Changing a nanobody against a clostridial 50S ribosomal protein L7ae-like protein

Target sequence: MLFYNSLQRRVLMKLEELAKVQITVGTKSLMRRLNADEVQEVFLADDADLYLKQKVTTLCDERNVPVNKVRSMQELGQACGVKVDTAAVGVLK

Starting nanobody: EVQLLESGGGLVQPGGSLRLSCAASGRTSNLALMAWFRQAPGKERELVSEIFAVGTIRYADSVKGRFTISRDNSKNTLYLQMNSLKPEDTAVYYCNAERRAGGYLRDYWGQGTLVTVSS

Modelled complex:
Amino acid sequence: MLFYNSLQRRVLMKLEELAKVQITVGTKSLMRRLNADEVQEVFLADDADLYLKQKVTTLCDERNVPVNKVRSMQELGQACGVKVDTAAVGVLK
Amino acid sequence: EVQLLESGGGLVQPGGSLRLSCAASGRTSNLALMAWFRQAPGKERELVSEIFAVGTIRYADSVKGRFTISRDNSKNTLYLQMNSLKPEDTAVYYCNAERRAGGYLRDYWGQGTLVTVSS
Repeated sequence: MLFYNSLQRRVLMKLEELAKVQITVGTKSLMRRLNADEVQEVFLADDADLYLKQKVTTLCDERNVPVNKVRSMQELGQACGVKVDTAAVGVLK
Repeated sequence: EVQLLESGGGLVQPGGSLRLSCAASGRTSNLALMAWFRQAPGKERELVSEIFAVGTIRYADSVKGRFTISRDNSKNTLYLQMNSLKPEDTAVYYCNAERRAGGYLRDYWGQGTLVTVSS
């Protein structure tokens, strides 16, 4: 039994590190900046609207941007230091 | 705008304890991170401990097991309990907060409180 996958795994940001970086605000900004190649990583809440998750995931796959899944919109909002439920956040280059 | 005010510094013997406080006022609703830094004479400012909005806590290796960071959200106050103090802990201790405004972060700093550990 090998940990081969852990050695080849891309390094994703930890959730708490969102407190130290510039991020997108809102879904429109996220989609626009993904299309402009300005996003290095996306955090996506598992309990967000299905249509939104599909749109974000599809665009990230097209742009080779890693997606980091977060359990809930409440947790993602808290990590960013905002008081609202947050469905998706892009970390800006 | 966030204003940070430290207190609790002073002169203490090696092996002693001090508890620092940092009262935050102003627009404190979007604090993503709070932290303690220190600066000894002739040295660069260094991170001592930080607490993230999600509750994650980190310590510099030099203070692990001796210092404890905590936050009281009802009072908007950050604490640093410093035990087993050593002369090398002598420094001005600064409170730091990072507030999220839109997609960007702003740093806020207190004026510092002096801790002197001397026999």

The site on this L7ae-like protein consists mainly of two stretches, Lys14 to Ile23 and Gln78 to Lys83, each part helix and part loop or strand. The nanobody's CDR2 lies over target Glu16 and Lys20, CDR1 meets Ala19 and Lys20, and CDR3 reaches along to Ile23. Both chains are numbered sequentially, without an antibody scheme.

The structures and the effect of each change are inferred from computation, not measured. Each step starts from the best design so far, which I call the template.

1. Nanobody Leu31 to Asn changes a CDR1 residue that only grazes target Gly81. Looking at this change, the predicted binding verdict is strongly unfavorable. The variant has no reliable placement on the target. So slight a contact does not explain that, though the leucine may help shape its own loop.

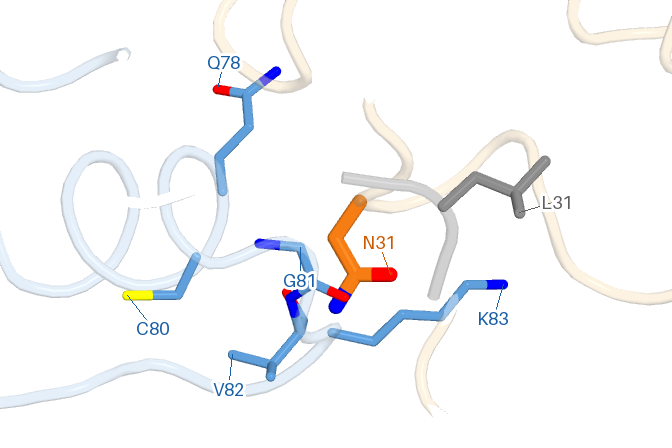
Leu31 to Asn, overlaid on the template's pose near target Cys80, Gly81 and Val82, with the old side chain gray, the new one orange and target residues blue. The close-ups each come from a single predicted structure, whose polar contacts are dashed; the text goes by what most predictions agree on, which may be fewer bonds.

2. Ala32 to Val enlarges a CDR1 side chain that rests against target Ala19. If tested, it is predicted to come out ahead of the template. Valine keeps Ala19 and also reaches target Cys80, so its two extra methyl groups probably fill space between the two stretches of the site. Val32 is carried forward.

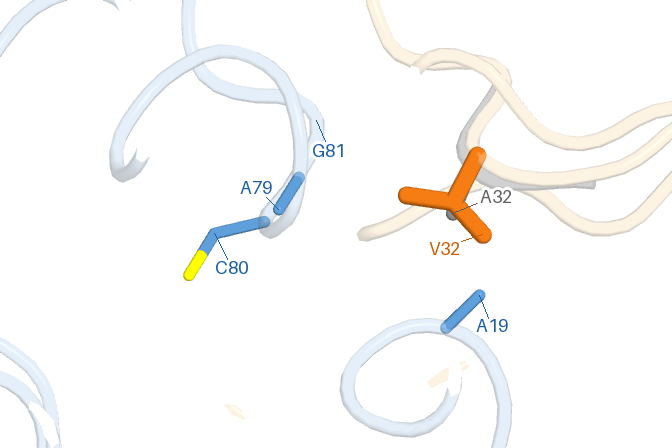
Ala32 to Val, with target Ala19, Ala79, Cys80 and Gly81.

3. Val32 to Ile comes with Gly102 to Thr in CDR3. The valine contacts target Ala19 and Cys80, while the glycine just brushes Val25. The computed effect on binding is very unfavorable, and no dependable complex emerges. Isoleucine may be too long, or the loop may need glycine's flexibility, but this step cannot separate the two.

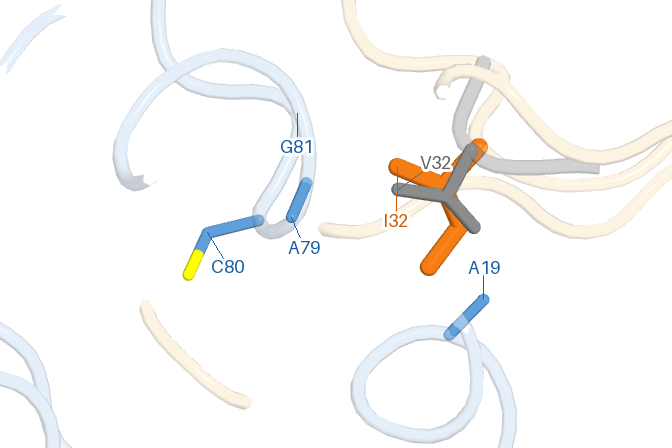
Val32 to Ile, beside target Ala19 and Cys80.

4. Arg58 to Asp reverses a CDR2 charge. The arginine forms a salt bridge with target Glu16 but also sits near the positive Lys14 and Lys20. Relative to the template, the change is predicted to weaken the association. Asp58 makes no consistent target contact, which suggests that the salt bridge is worth more than relief from the nearby lysines.

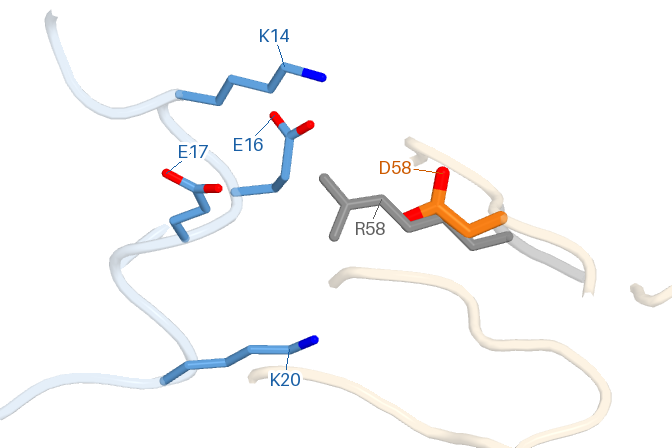
Arg58 to Asp, with target Lys14, Glu16, Glu17 and Lys20.

5. Gly103 to Asp adds a side chain where the CDR3 backbone hydrogen bonds to the backbone of target Ile23. Here the modelled verdict is strongly unfavorable, with no trustworthy bound arrangement. A carboxylate is costly to strip of water, and it may be poorly suited to lying beside a nonpolar residue like Ile23.

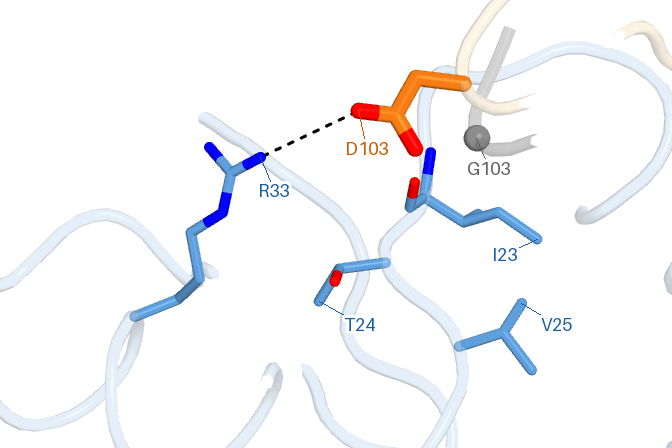
Gly103 to Asp, near target Ile23, Thr24, Val25 and Arg33.

6. Leu105 to His replaces a CDR3 side chain that lies across target Ala19, Lys20 and Val21. In a test, the variant would be expected to fall far behind the template. Its position on the target is uncertain. A flat, polar ring is plausibly a poor substitute for leucine on this largely aliphatic patch.

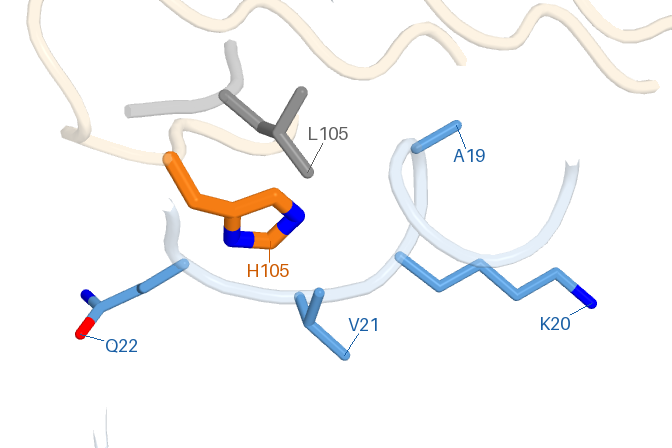
Leu105 to His, with target Ala19, Lys20, Val21 and Gln22.

7. Val32 to Arg and Tyr104 to Arg add two positive charges. The valine touches target Ala19 and Cys80, and the CDR3 tyrosine leans on Gln22. The pair's predicted effect on binding is very unfavorable, and there is no reliable structure to read contacts from. Crowding at 32, lost packing at 104 or repulsion from target lysines could each contribute.

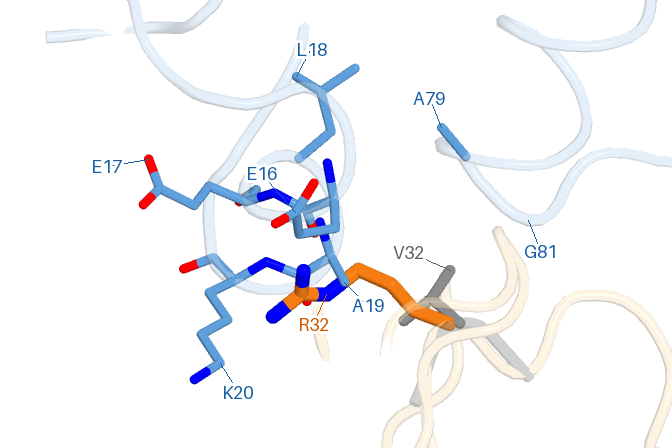
Val32 to Arg, overlaid on the template's pose near target Ala19, Lys20 and Ala79.

8. Leu105 to Ile puts an isomer in place of the leucine covering target Ala19, Lys20 and Val21. Compared with the template, the modelled association is much weaker, and the nanobody finds no convincing placement. Size and hydrophobicity hardly differ, so shape is the likely issue: isoleucine branches next to the backbone, leucine one carbon farther out.

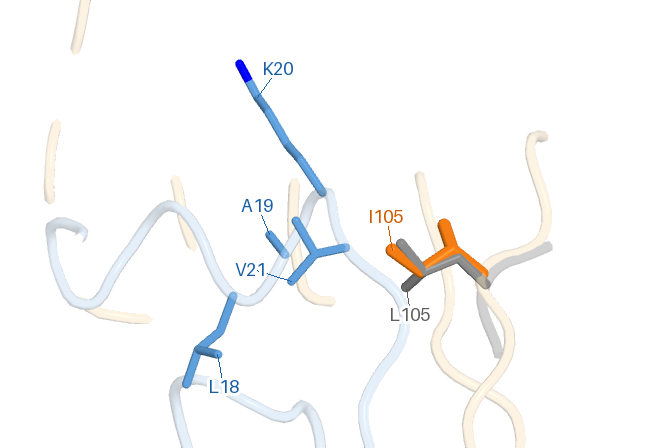
Leu105 to Ile, beside target Leu18, Ala19, Lys20 and Val21.

9. Gly103 to Ala adds one methyl group to the residue whose backbone pairs with target Ile23. For this change, the predicted verdict is unfavorable. The hydrogen bond survives and no new packing appears, so the contacts do not explain the drop. Perhaps the methyl restricts the loop without gaining anything in return.

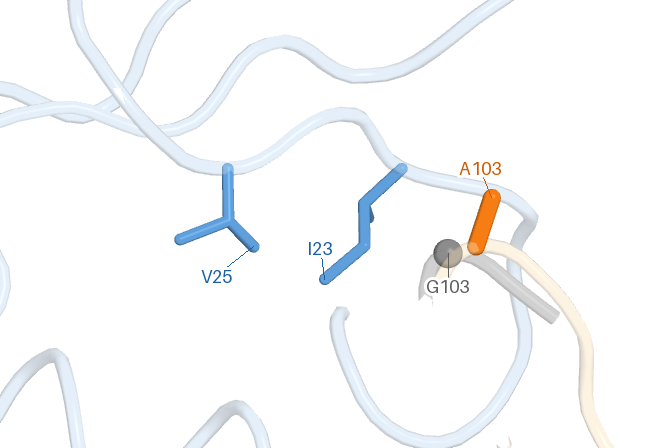
Gly103 to Ala, with target Ile23 and Val25.

10. Phe52 to Gln swaps out a CDR2 ring that sits against target Glu16, Ala19 and Lys20. If tested, it is expected to trail the template by a long way. No well-defined complex results. Glutamate and lysine have hydrocarbon stems beneath their charged tips, and a phenyl ring probably covers these and Ala19 better than a flexible amide can.

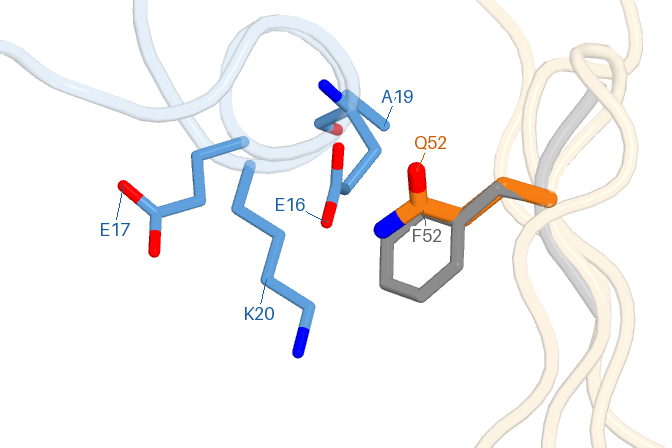
Phe52 to Gln, overlaid on the template's pose with target Glu16, Ala19 and Lys20.

11. Thr56 to Val exchanges a hydroxyl for a methyl on a CDR2 residue touching target Glu16. The computed effect on binding is favorable. Valine has the same partner, so no new contact accounts for the gain, but a fully nonpolar side chain may sit better on the glutamate's stem. Val56 joins Val32 in the template.

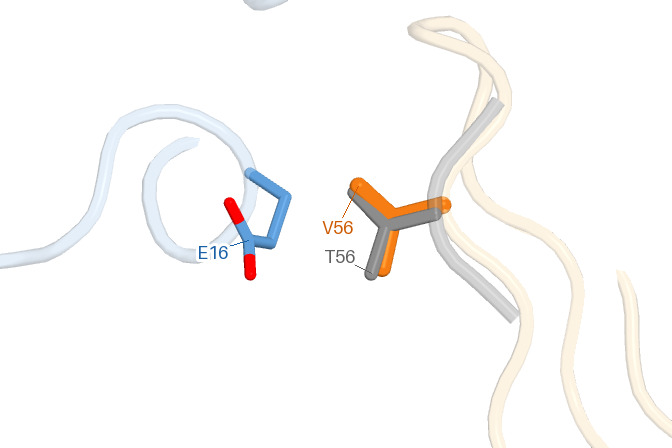
Thr56 to Val, next to target Glu16.

12. Val32 to Lys is paired with Gly102 to Ser. The valine lies against target Ala19 and Cys80, and the glycine is at the edge of contact with Val25. Relative to the template, the pair greatly weakens the predicted association, leaving the binding mode unresolved. A long, charged side chain may not fit at 32, but as in step 3, losing Gly102 could also be responsible.

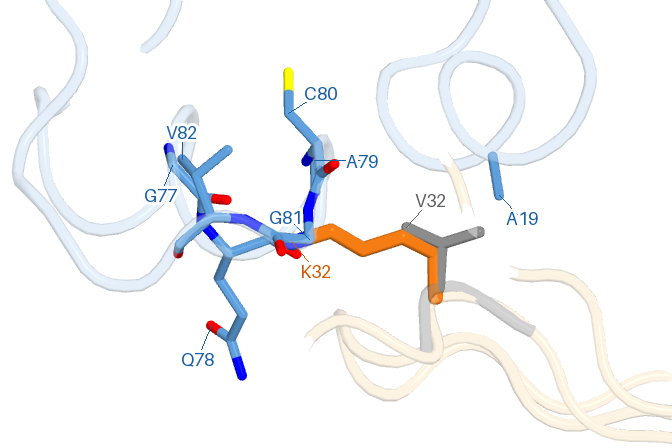
Val32 to Lys, overlaid on the template's pose near target Ala19, Ala79, Cys80 and Gly81.

13. Phe52 to Tyr and Val54 to Ala both fall in CDR2. The ring contacts target Glu16, Ala19 and Lys20, while the valine spans Glu16, Gln78 and Ala79. Taking the two together, the modelled verdict is strongly unfavorable, and the variant cannot be placed with confidence. The added hydroxyl may lack room, the alanine may leave a gap, or both.

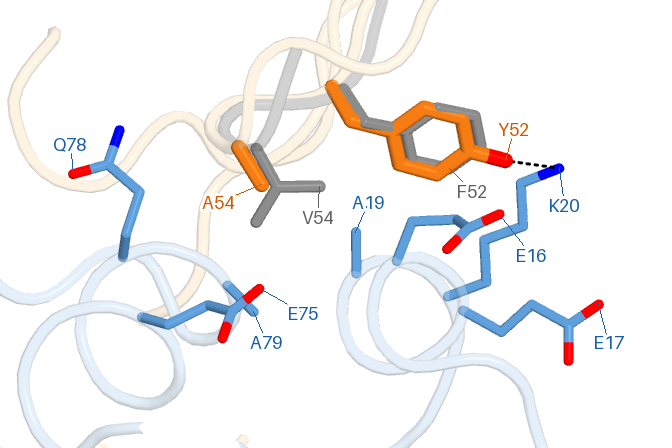
Phe52 to Tyr and Val54 to Ala, with target Glu16, Ala19, Lys20, Gln78 and Ala79.

14. Val32 to Ala restores the starting residue, alongside Tyr104 to Leu. The valine meets target Ala19 and Cys80, and the tyrosine meets Gln22. Put to a test, this pair is predicted to finish behind the template. Ala32 keeps only Ala19, and Leu104 scarcely reaches Gln22. Step 2 suggests that the reversion costs something, while the leucine's share remains unknown.

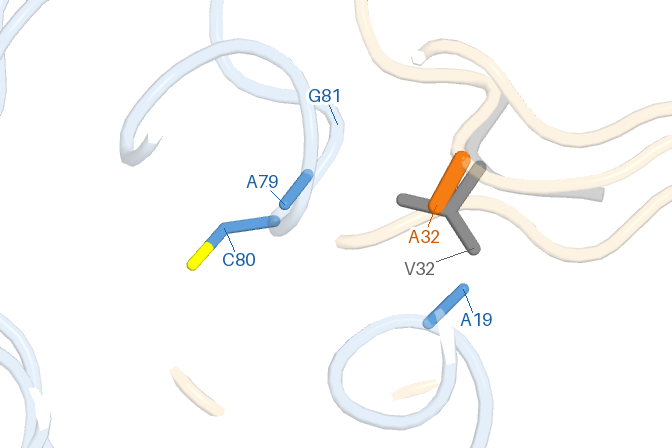
Val32 to Ala, with target Ala19, Ala79, Cys80 and Gly81.

15. Leu33 to Asp puts a negative charge on a CDR1 residue that rests on target Lys20. Its predicted effect on binding is very unfavorable, with no credible docked structure. Although the charges are opposite, Lys20 already pairs with nanobody Glu50 in the starting complex. Leucine probably supplies nonpolar cover for the lysine's stem, which aspartate cannot.

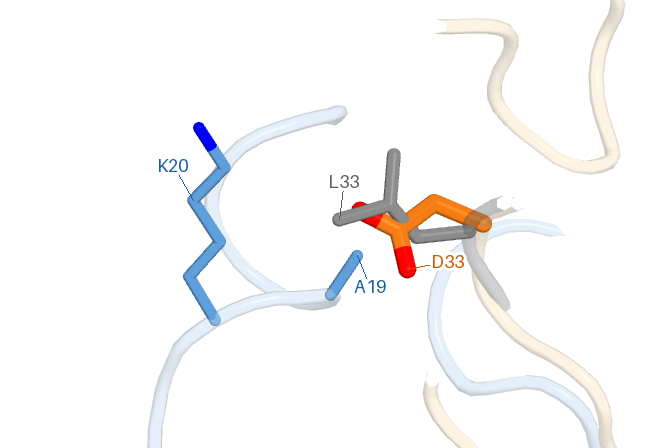
Leu33 to Asp, overlaid on the template's pose beside target Ala19 and Lys20.

16. Arg58 to Tyr replaces an arginine that now lies against target Glu16 and forms salt bridges with both Glu16 and Glu17, still near Lys14 and Lys20. Against the template, the computed association is far weaker, and the nanobody's placement is unreliable. Together with step 4, this suggests that the two glutamates favor a long, positive partner.

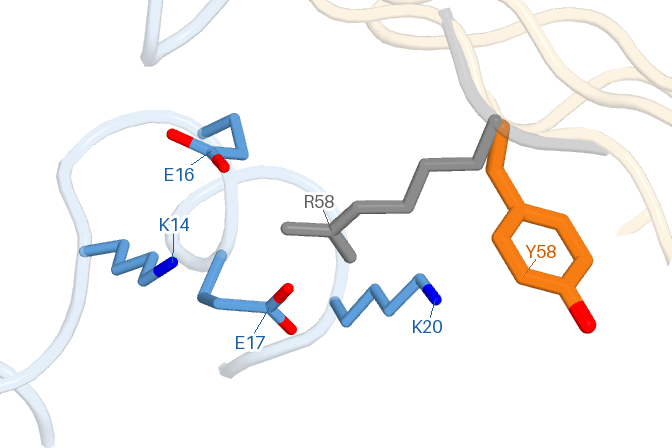
Arg58 to Tyr, overlaid on the template's pose with target Lys14, Glu16, Glu17 and Lys20.

17. Glu98 to Arg and Gly103 to Thr are both in CDR3. The glutamate only skims target Ala19, and the glycine makes the backbone hydrogen bond to Ile23. Looking at the pair, the predicted binding verdict is strongly favorable. Arg98 hydrogen bonds to the backbone of target Ala19, while Thr103 keeps its backbone bond and adds packing against target Ile23 and Leu92. Nanobody Val32 and Arg100 both give up their packing against target Cys80. Threonine may earn its place by reaching nonpolar surface that alanine misses, without aspartate's charge, but neither change is tried alone, so the credit cannot be divided. Both are kept.

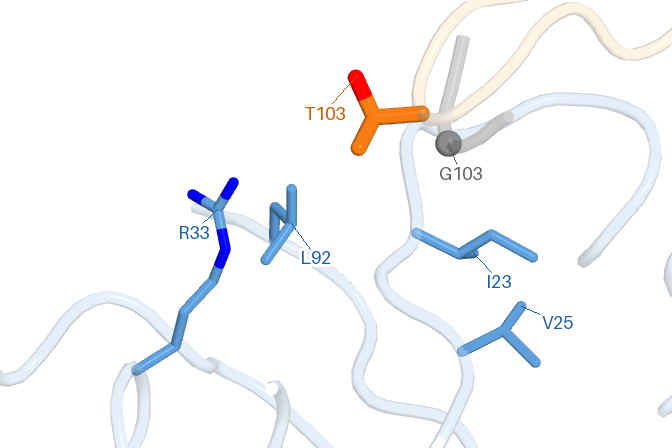
Gly103 to Thr, with target Ile23, Val25, Arg33 and Leu92.

The best design overall carries Ala32 to Val, Thr56 to Val, Glu98 to Arg and Gly103 to Thr. It is predicted to bind far better than the starting nanobody, and its interface is modelled with confidence.

Final nanobody: EVQLLESGGGLVQPGGSLRLSCAASGRTSNLVLMAWFRQAPGKERELVSEIFAVGVIRYADSVKGRFTISRDNSKNTLYLQMNSLKPEDTAVYYCNARRRAGTYLRDYWGQGTLVTVSS

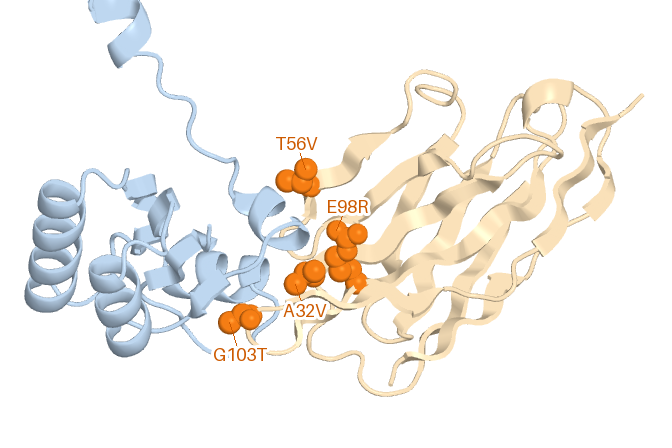
The whole final complex, with the target pale blue, the nanobody pale orange and the side chains that differ from the start as orange spheres.

So what does this target want from a binder? The predictions favor closely fitted nonpolar cover over target Glu16, Ala19, Lys20 and Val21. On the nanobody, that means leucines at 33 and 105, phenylalanine at 52 and compact valines at 32 and 56, with Val54 reaching across to target Gln78 and Ala79. The charged tips get their own partners: nanobody Arg58 for target Glu16 and Glu17, and nanobody Glu50 for target Lys20.

In CDR3, the favored design holds the target's backbone. Arg98 bonds to target Ala19, Arg100 to Leu18, Val21 and Cys80, and Thr103 to Ile23, while Tyr104 rests on Gln22. Nanobody Glu50 and Arg100 are never varied, so the case for them rests on modelled contacts alone.

The predictions argue against the polar replacements tried at nanobody positions 31, 33, 52 and 105, against removing the positive charge at 58, and against alanine or aspartate at 103. Side chains larger than valine at 32 and replacements for Gly102 are also suspect, though they appear only in paired changes. Finally, check even conservative swaps, since isoleucine for Leu105 is enough to cause a large predicted loss.